Mutating an antibody Fv against a DUF4911 protein

The target is a bacterial DUF4911 domain-containing protein, possibly just one domain of it. Its site spans helices, strands and the loops between them.

Target sequence: MRLAFYTMQCEKLTLKIERREISYVRNTLESYDGMALVHTIDSATALIQVYVAPGCRDMVYSILESLRREGVSIFLTAEAKN

Starting Fv: VH: QVQLVQSGAEVKKPGSSVKVSCKASGGTSSRYSTSWVRQAPGQGLEWMGWILPFLGFKNYAQKFQGRVIITADESSNTAYMELNSLKSEDTAVYYCAKKPLGGSRRQRGNDNSRKEIWGQGTMVTVSS VL: DIVLTQTPLSLPVSLGDQASISCRSSQSDPIIQLFSKLHWYLQKPGQSPKLLIYKTSNRQSGVPDRFSGSGSGTDFTLKISRVEAEDLGVYFCSQGFAGMQTTFGAGTKLELK

Co-folded model of the target and the binder:
């Protein structure tokens, strides 16, 4: 099964975050099976993509807002469905 | 050193309710989820539901929807599972399991989600 | 509703045997399969379940390398290369869905002949 093909069919968020926070954000978003997958697009510019499982949008956004309240700078730069 | 301690065994009559507690010791953050899983004598594991209190999410297995209430008291680090309208088929050991959110800002790179912790189990016997 | 089917339900062995336990998921949607990972638990007599293998093939800390997990899609396998007495108990596969729900297989009892 090709990973790249099926991730293109998922809801996708592109986030800009500080490089030192990438592991924290990834591991927090991936805490629960069946919610999200995170890929780093460019570690130099600290862009990551979050693939959102069907039905998990509210939970993913709640986690992102919780991280922002902790002081993690998270900027949503793109949102794509499909 | 985090340990989960559950309330003691209970004997209940059909039609009554039971409330099992699950207390974490050792400074558990509010960012734990708590799952409840039961096991009838000689049988397998059955997931009942889950709560993540700091974000306000919970969900119940369809089989238990309408009979189970899962709550948490963050000030006491205690989760609760209440099962109503008890039947003899509800005789089981009831386990809590806690799973932290995976990320750590203090120890970047750590994935704490694999630090899943189980309580000792609470025997609930339903008999007339 | 998603079902995990384990085979066999009972696996009698002699110490030193190789053992193999199968878990099949009814979740056939390849998109959901990207997110839902399969795990293995061991429950020894009188104990709570303990995580053994996570995300198909990764051993939890302290798990000997005689345990290996494999699989993809709907079909997953746990193997023990040489069974030891401390390996006896009931093995459960588990799969999480939608970030909020977990399903267990019925279990495989690994026991002495």
């Amino acid at each position: 099964m090709r990973l790249a093909f099926y991730t293109m069919q998922c809801e996708k968020l592109t986030l800009k975050i500080e490089r030192r926070e990438i592991s924290y954000v990834r591991n927090t978003l991936e805490s629960y099976d069946g919610m999200a997958l995170v890929h780093t697009i460019d570690s130099a510019t600290a862009l990551i993509q979050v693939y959102v499982a069907p039905g998990c949008r509210d939970m993913v956004y709640s986690i992102l807002e919780s991280l922002r309240r902790e002081g993690v700078s998270i900027f949503l730069t793109a949102e794509a469905k499909n | 050193q985090v340990q989960l301690v559950q309330s003691g065994a209970e004997v209940k009559k059909p039609g009554s309710s039971v409330k099992v507690s699950c207390k974490a010791s050792g400074g558990t953050s509010s960012r734990y989820s708590t799952s409840w899983v039961r096991q009838a004598p000689g049988q397998g594991l059955e997931w009942m539901g889950w709560i993540l209190p700091f974000l306000g999410f919970k969900n119940y297995a369809q089989k238990f929807q309408g009979r189970v209430i899962i709550t948490a008291d963050e000030s006491s680090n205690t989760a609760y599972m209440e099962l109503n309208s008890l039947k003899s088929e509800d005789t089981a050991v009831y386990y809590c399991a806690k799973k932290p959110l995976g990320g750590s800002r203090r120890q970047r790179g750590n994935d704490n989600s694999r630090k899943e912790i189980w309580g000792q189990g609470t025997m609930v016997t339903v008999s007339s | 509703d998603i079902v995990l089917t384990q085979t066999p339900l009972s696996l009698p062995v002699s110490l030193g045997d190789q053992a193999s336990i199968s878990c099949r998921s009814s979740q056939s949607d390849p998109i959901i399969q990207l997110f839902s990972k399969l795990h293995w638990y061991l429950q020894k007599p009188g104990q709570s379940p303990k995580l053994l293998i996570y995300k198909t093939s990764n051993r939890q800390s302290g798990v000997p390398d005689r345990f290996s997990g494999s699989g993809s899609g709907t079909d997953f396998t746990l193997k023990i290369s040489r069974v030891e007495a401390e390996d006896l108990g009931v093995y459960f596969c588990s799969q999480g869905f939608a970030g909020m729900q977990t399903t267990f297989g019925a279990g495989t009892k690994l026991e002495l002949k």

All structures and binding outcomes here are computer predictions, not measurements. Numbering is sequential along each chain. Binder residues are marked VH or VL; all others are the target's. Each mutant is made from and compared with the template, the best design so far, which stays unless a replacement is stated.

1. In CDR-H2, VH F54 grazes S66; in CDR-H3, VH R108 hydrogen-bonds to the R20 backbone; in CDR-L1, VL I31 packs against Y6 and Q9. In predicted binding, is VH F54P+R108I with VL I31L an improvement or a regression? A regression. Neither new VH residue holds a contact and the leucine only skims the target, so the cost is probably shared.

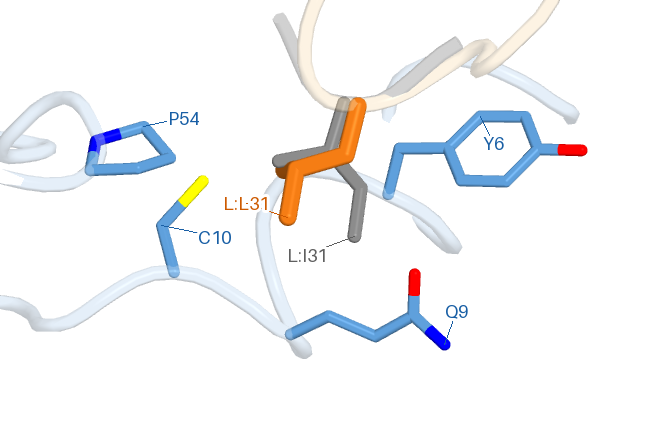
VL I31L near target Y6, Q9, C10 and P54, with the old side chain gray, the new one orange and the target blue. Here and below, any dashes link polar atoms that lie close in one sampled model; the description keeps to bonds found in a majority of the models.

2. In CDR-L3, VL A98 makes a backbone hydrogen bond with G34, while VL Q101 has no steady contact. Would you expect VL A98P+Q101I to help engage the target? Yes, it should help, and this becomes the template. Proline trades the bond for packing on A53 and P54, a plausible fit for its nonpolar ring. The isoleucine makes no contact, though an indirect contribution remains possible.

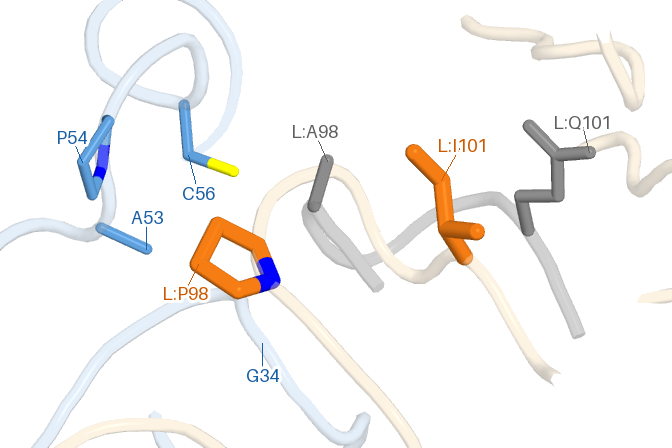
VL A98P+Q101I with target G34, A53, P54 and C56.

3. VH F57 rests on D58, M59 and S62, VL P30 on Y6, and VL H39 hydrogen-bonds to D33. Is VH F57V with VL P30V+H39K an order you would regret? Probably; predicted binding gets much worse. VL V30 keeps Y6, but VH V57 loses contact and the lysine hardly reaches D33. Opposite charge apparently cannot replace a well-placed hydrogen bond, though no mutation is isolated.

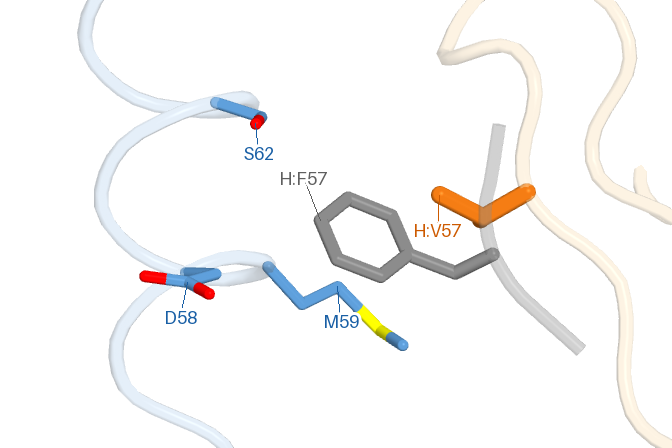
VH F57V with target D58, M59 and S62.

4. VH K99 packs on Y32 and bonds to it through backbone; VL L34 brushes L37. Does VH K99I with VL L34S improve or weaken modelled binding? Neither; it performs on par. Isoleucine preserves both interactions, which evidently need no charge, and serine remains peripheral.

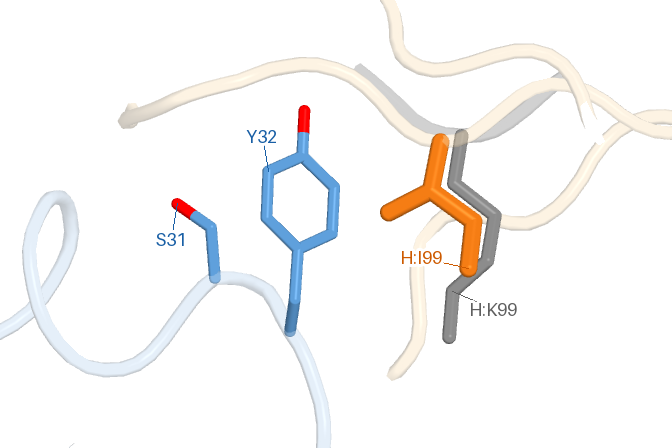
VH K99I with target S31 and Y32.

5. VH R105 lies on Y24 and salt-bridges E70, VH N110 bonds to N27 through backbone, and VL L34 brushes L37. Should VH R105P+N110R with VL L34P help engagement? No, predicted engagement seems unaffected. All the replacements touch only lightly. New contacts, from VH L101 to Y32 and VL I32 to P54, may compensate.

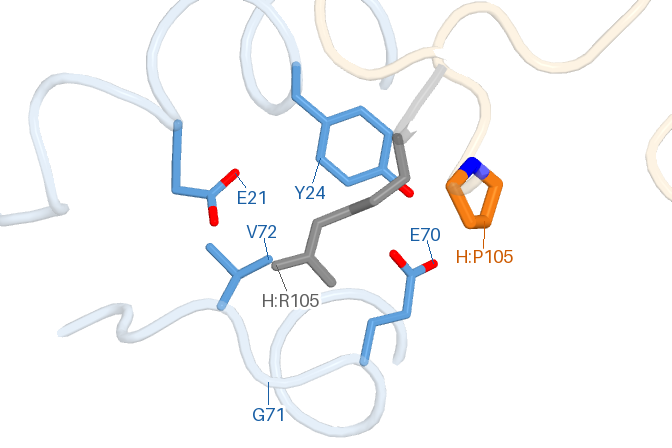
VH R105P with target E21, Y24, E70, G71 and V72.

6. VH L52 covers Y32 and M59, VH F57 meets D58, M59 and S62, and VL P98 sits on A53 and P54. Would you regret ordering VH L52P+F57Y with VL P98A? Probably; computed binding falls sharply. The alanine regains its G34 bond, but VH P52 loses contact and the tyrosine only grazes. Losing nonpolar packing at several places is the likely cause.

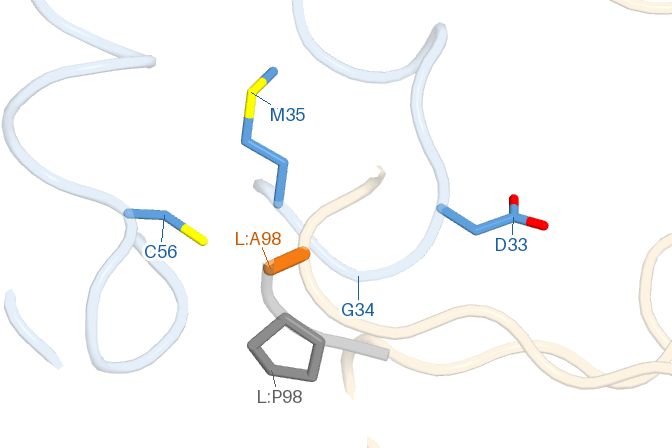
VL P98A with target D33, G34, M35 and C56, the old binder overlaid on the new pose.

7. VH P100 skims S31 and Y32, VH G102 bonds to S31 through backbone, and VL G96 grazes D33. Is VH P100S+G102H with VL G96M a predicted gain or loss? Neither; it is about level. Serine stays marginal, histidine packs on T28 and methionine on D33, perhaps offsetting the lost bond.

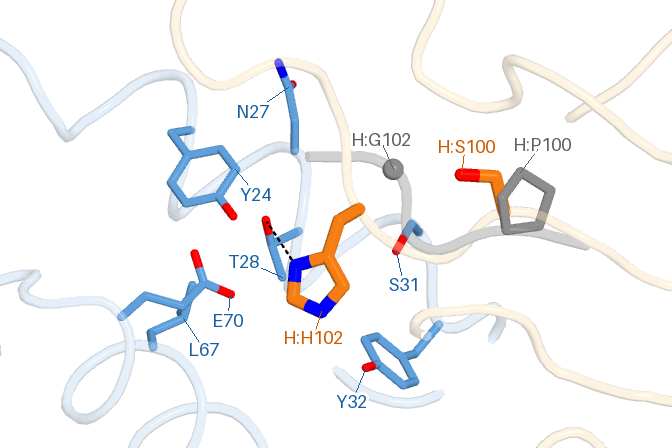
VH G102H+P100S with target Y24, N27, T28, S31, Y32, L67 and E70.

8. VH L52 covers Y32 and M59; VH R108 packs on Y24 and pairs with E21, close to the like-charged R20. Would you expect VH L52I+R108G to help? No, modelled engagement is about unchanged. Isoleucine retains Y32, while glycine just brushes S23. Removing the arginine may cancel attraction and repulsion together.

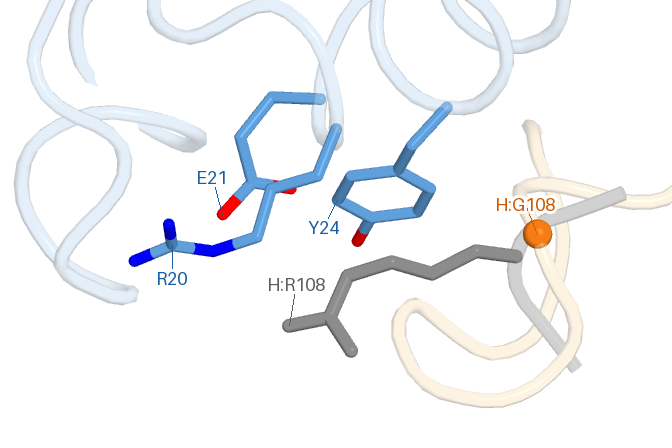
VH R108G with target R20, E21 and Y24.

9. In CDR-H1, VH S33 packs on and bonds to Y32; VH R105 holds Y24 and E70, and VL L34 brushes L37. Is VH S33G+R105I with VL L34Q a regrettable order? Probably; predicted binding worsens. The pose shifts, glutamine finds M8, isoleucine barely engages, and both VH G33 and VH K99 lose Y32. Since mutant 5 tolerates losing the arginine, the loosened hold on Y32 is more suspect.

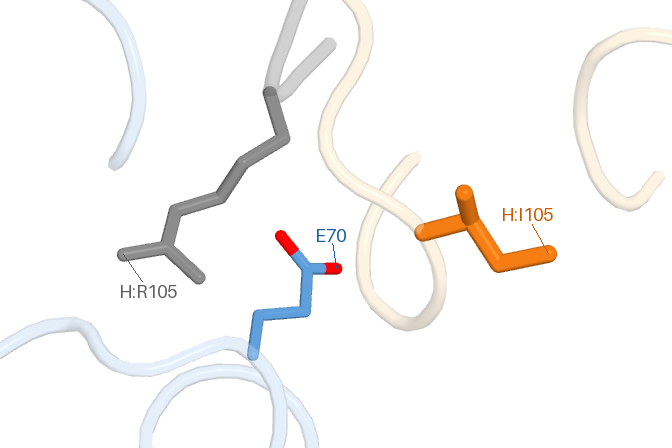
VH R105I with target E70, the old binder overlaid on the new pose.

10. VH R31 salt-bridges E70, VH Y32 grazes the target's own Y32, and VH L101 packs on T28 and Y32. Does VH R31Y+Y32R+L101F advance or set back predicted binding? It sets it back. The new arginine bonds to S31, but the salt bridge disappears and phenylalanine barely meets Y32, suggesting that leucine fits this helix-loop junction better.

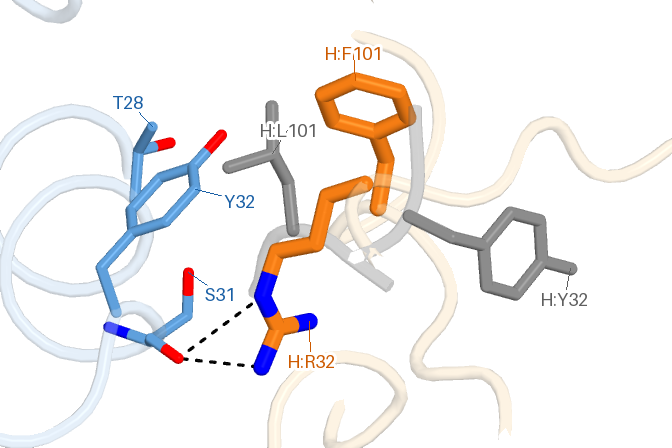
VH Y32R+L101F with target T28, S31 and Y32.

11. VH K99 holds Y32, VH G102 bonds to S31, and VH R108 contacts E21 and Y24. Should VH K99Y+G102Y+R108Y aid engagement? No, it is expected to hinder it. VH Y102 packs on Y24 and T28, but the other tyrosines contribute little. The added bulk may disturb how CDR-H3 sits around target Y32.

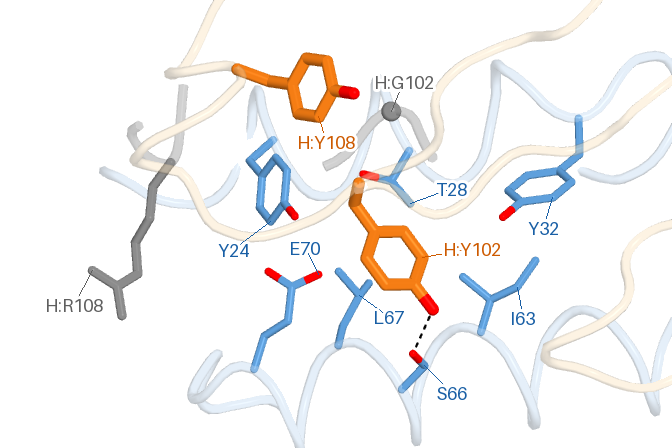
VH G102Y+R108Y with target Y24, T28, Y32, I63, S66, L67 and E70, the old binder overlaid on the new pose.

12. VL G96 grazes D33, and VL F97 grazes D33 and G34. Would ordering VL G96I+F97W bring regret? Not really; predicted binding holds steady. Isoleucine packs on D33, while the larger ring stays marginal. VH K99 gains a D33 salt bridge as VH S33 loses Y32, possibly an even trade.

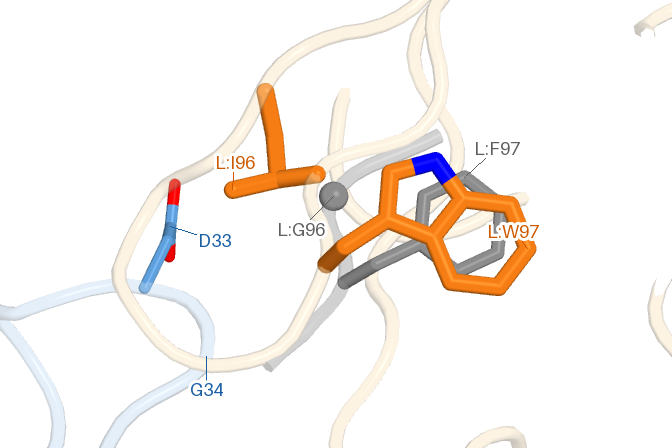
VL F97W+G96I with target D33 and G34.

13. VH G102 bonds to S31, VH R108 contacts E21 and Y24, and VL G96 grazes D33. Is VH G102K+R108Y with VL G96P a modelled improvement or regression? Neither; it is comparable. Lysine packs on Y24, proline on D33, and tyrosine on nothing. As in mutant 8, VH R108 looks dispensable.

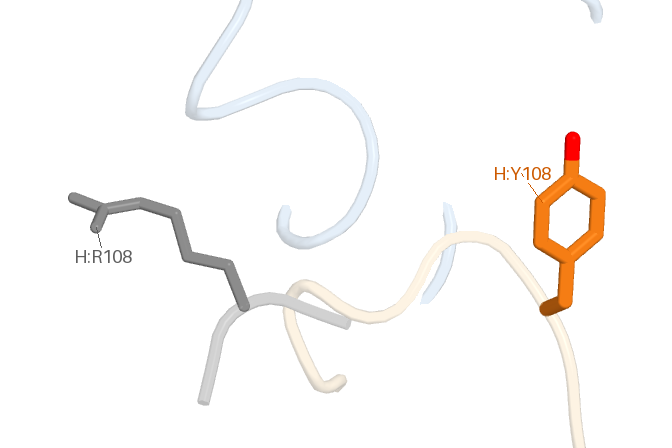
VH R108Y, the old binder overlaid on the new pose, with no target residue close enough to draw.

14. VL F35 nestles among C10, A36, L37 and Y51 through P54, its backbone bonded to G34. VH G102 bonds to S31 and VL G96 grazes D33. Would you expect VH G102L with VL F35M+G96Q to help? No, it should hinder engagement. The pose shifts, with leucine on N27, T28 and S31 and glutamine on D33. Methionine loses A36, V52, P54 and the G34 bond, suggesting that this hydrophobic patch prefers a broad ring.

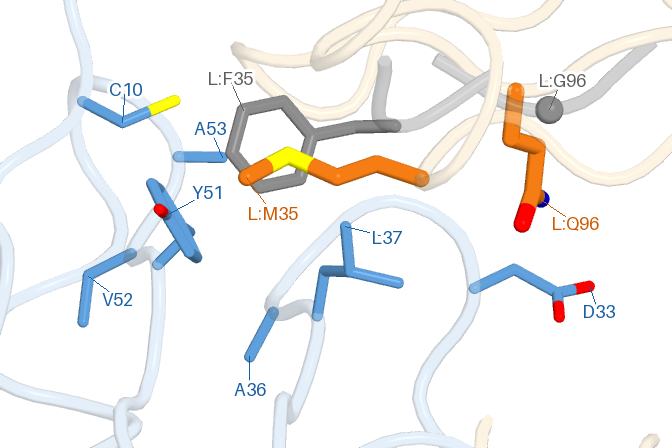
VL F35M+G96Q with target C10, D33, A36, L37, Y51, V52 and A53.

15. VH K99 holds Y32 and VL H39 hydrogen-bonds to D33. Is VH K99L with VL H39R an order to regret? Probably; computed binding declines. Arginine salt-bridges D33, but the pose shifts and leucine loses Y32. Together with mutant 3, this hints that long cations fit poorly in the histidine's place.

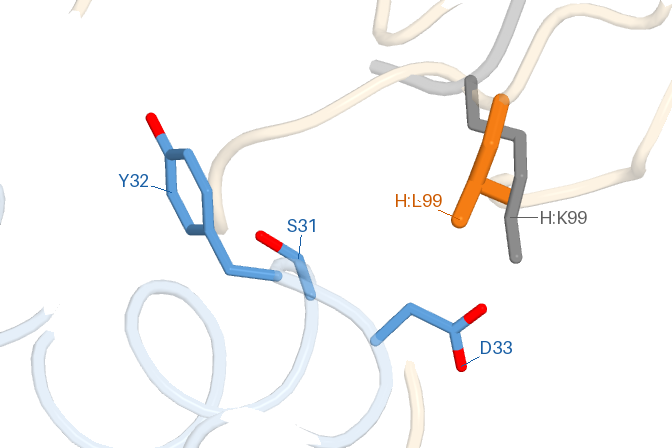
VH K99L with target S31, Y32 and D33.

16. VL K37 packs on D33, VL F97 skims D33 and G34, and VL M100 touches Y32, M35 and M59. Does VL K37V+F97Q+M100Q raise or lower predicted binding? Neither; it is on par. Most contacts survive, which probably explains the tolerance, and VL Q100 exchanges M35 for a bond to the D33 backbone.

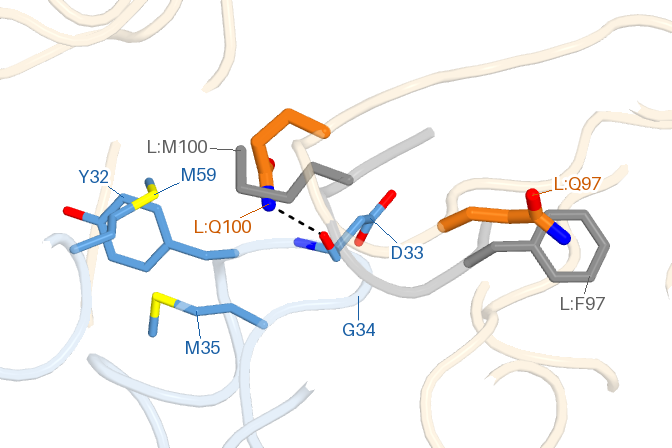
VL M100Q+F97Q with target Y32, D33, G34, M35 and M59.

17. VH F57 rests on D58, M59 and S62, VH S104 brushes Y24, and VL G96 grazes D33. Should VH F57A+S104G with VL G96T help engagement? Yes, it is predicted to help, and this becomes the template. Alanine keeps M59, threonine packs on D33, and glycine makes backbone bonds to Y24 and E70, perhaps by letting the loop approach closely. VH F54 and VH L55 settle on Y32, and VH K99 pairs with D33. Similar gains leave mutant 12 level, so the glycine's bonds may matter, but credit cannot be separated.

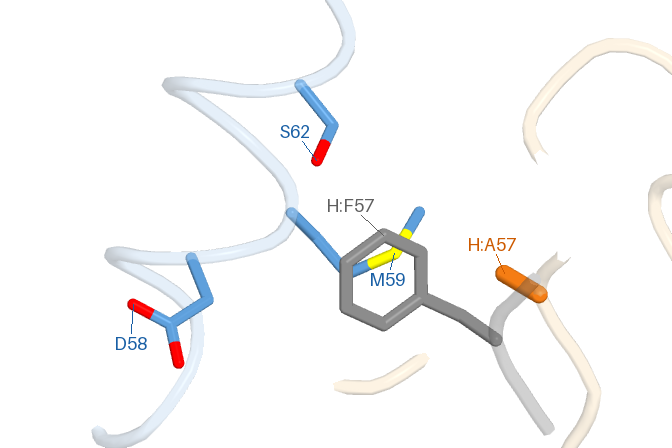
VH F57A with target D58, M59 and S62.

18. VH G103 bonds to T28 through backbone, VL T96 packs on D33, and VL P98 on A53. Would you regret ordering VH G103F with VL T96E+P98H? Probably; predicted binding drops steeply. Phenylalanine swaps the T28 bond for packing on N27, and histidine bonds to the G34 and P54 backbones. Glutamate bonds to the D33 backbone but brings like charges together. That repulsion, and the loss of Y32 packing by VH L52 and VH F54, probably outweigh the new bonds.

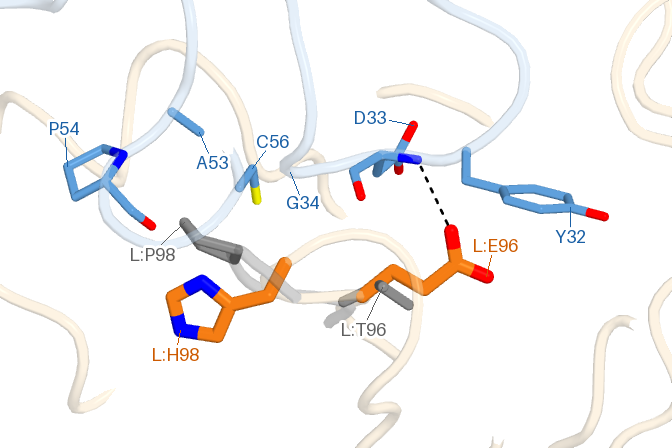
VL P98H+T96E with target Y32, D33, G34, A53, P54 and C56.

The best design is mutant 17, carrying VH F57A+S104G and VL G96T+A98P+Q101I. Its predicted binding is far better than the start's, with a confidently modelled interface.

Final Fv: VH: QVQLVQSGAEVKKPGSSVKVSCKASGGTSSRYSTSWVRQAPGQGLEWMGWILPFLGAKNYAQKFQGRVIITADESSNTAYMELNSLKSEDTAVYYCAKKPLGGGRRQRGNDNSRKEIWGQGTMVTVSS VL: DIVLTQTPLSLPVSLGDQASISCRSSQSDPIIQLFSKLHWYLQKPGQSPKLLIYKTSNRQSGVPDRFSGSGSGTDFTLKISRVEAEDLGVYFCSQTFPGMITTFGAGTKLELK

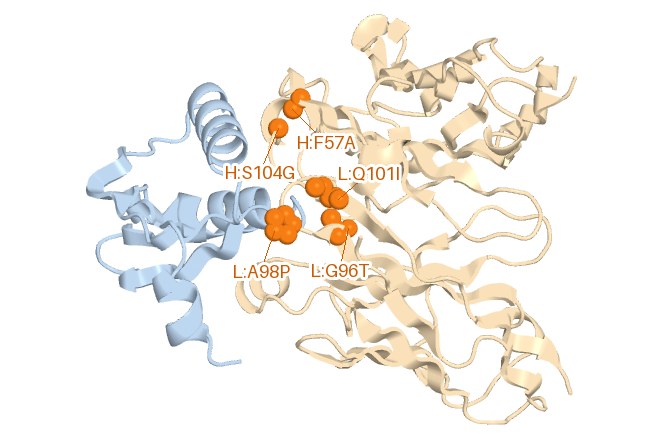
The final complex, with the target pale blue, the binder pale orange and side chains that differ from the start as orange spheres.

The predictions favor a binder that surrounds the target's Y32–G34 loop. Y32 takes nonpolar packing from VH L52, F54, L55 and L101 and from VL M100. D33 suits a hydrogen bond from VL H39, a salt bridge from VH K99 and a neutral neighbor such as VL T96. The patch around L37, Y51 and A53 favors aromatic VL F35, with VL P98 alongside. Glycines at VH 102–104 offer backbone bonds to Y24, T28, S31 and E70, although position 102 tolerates some larger residues. VH R31 supplies positive charge to E70, and alanine at VH 57 suffices for M59.

Because every mutant combines mutations, the cautions are inferences: avoid an acid beside D33, long cations at VL 39, proline at VH 52, replacing VL F35 or VL P98, and several bulky additions to CDR-H3 at once.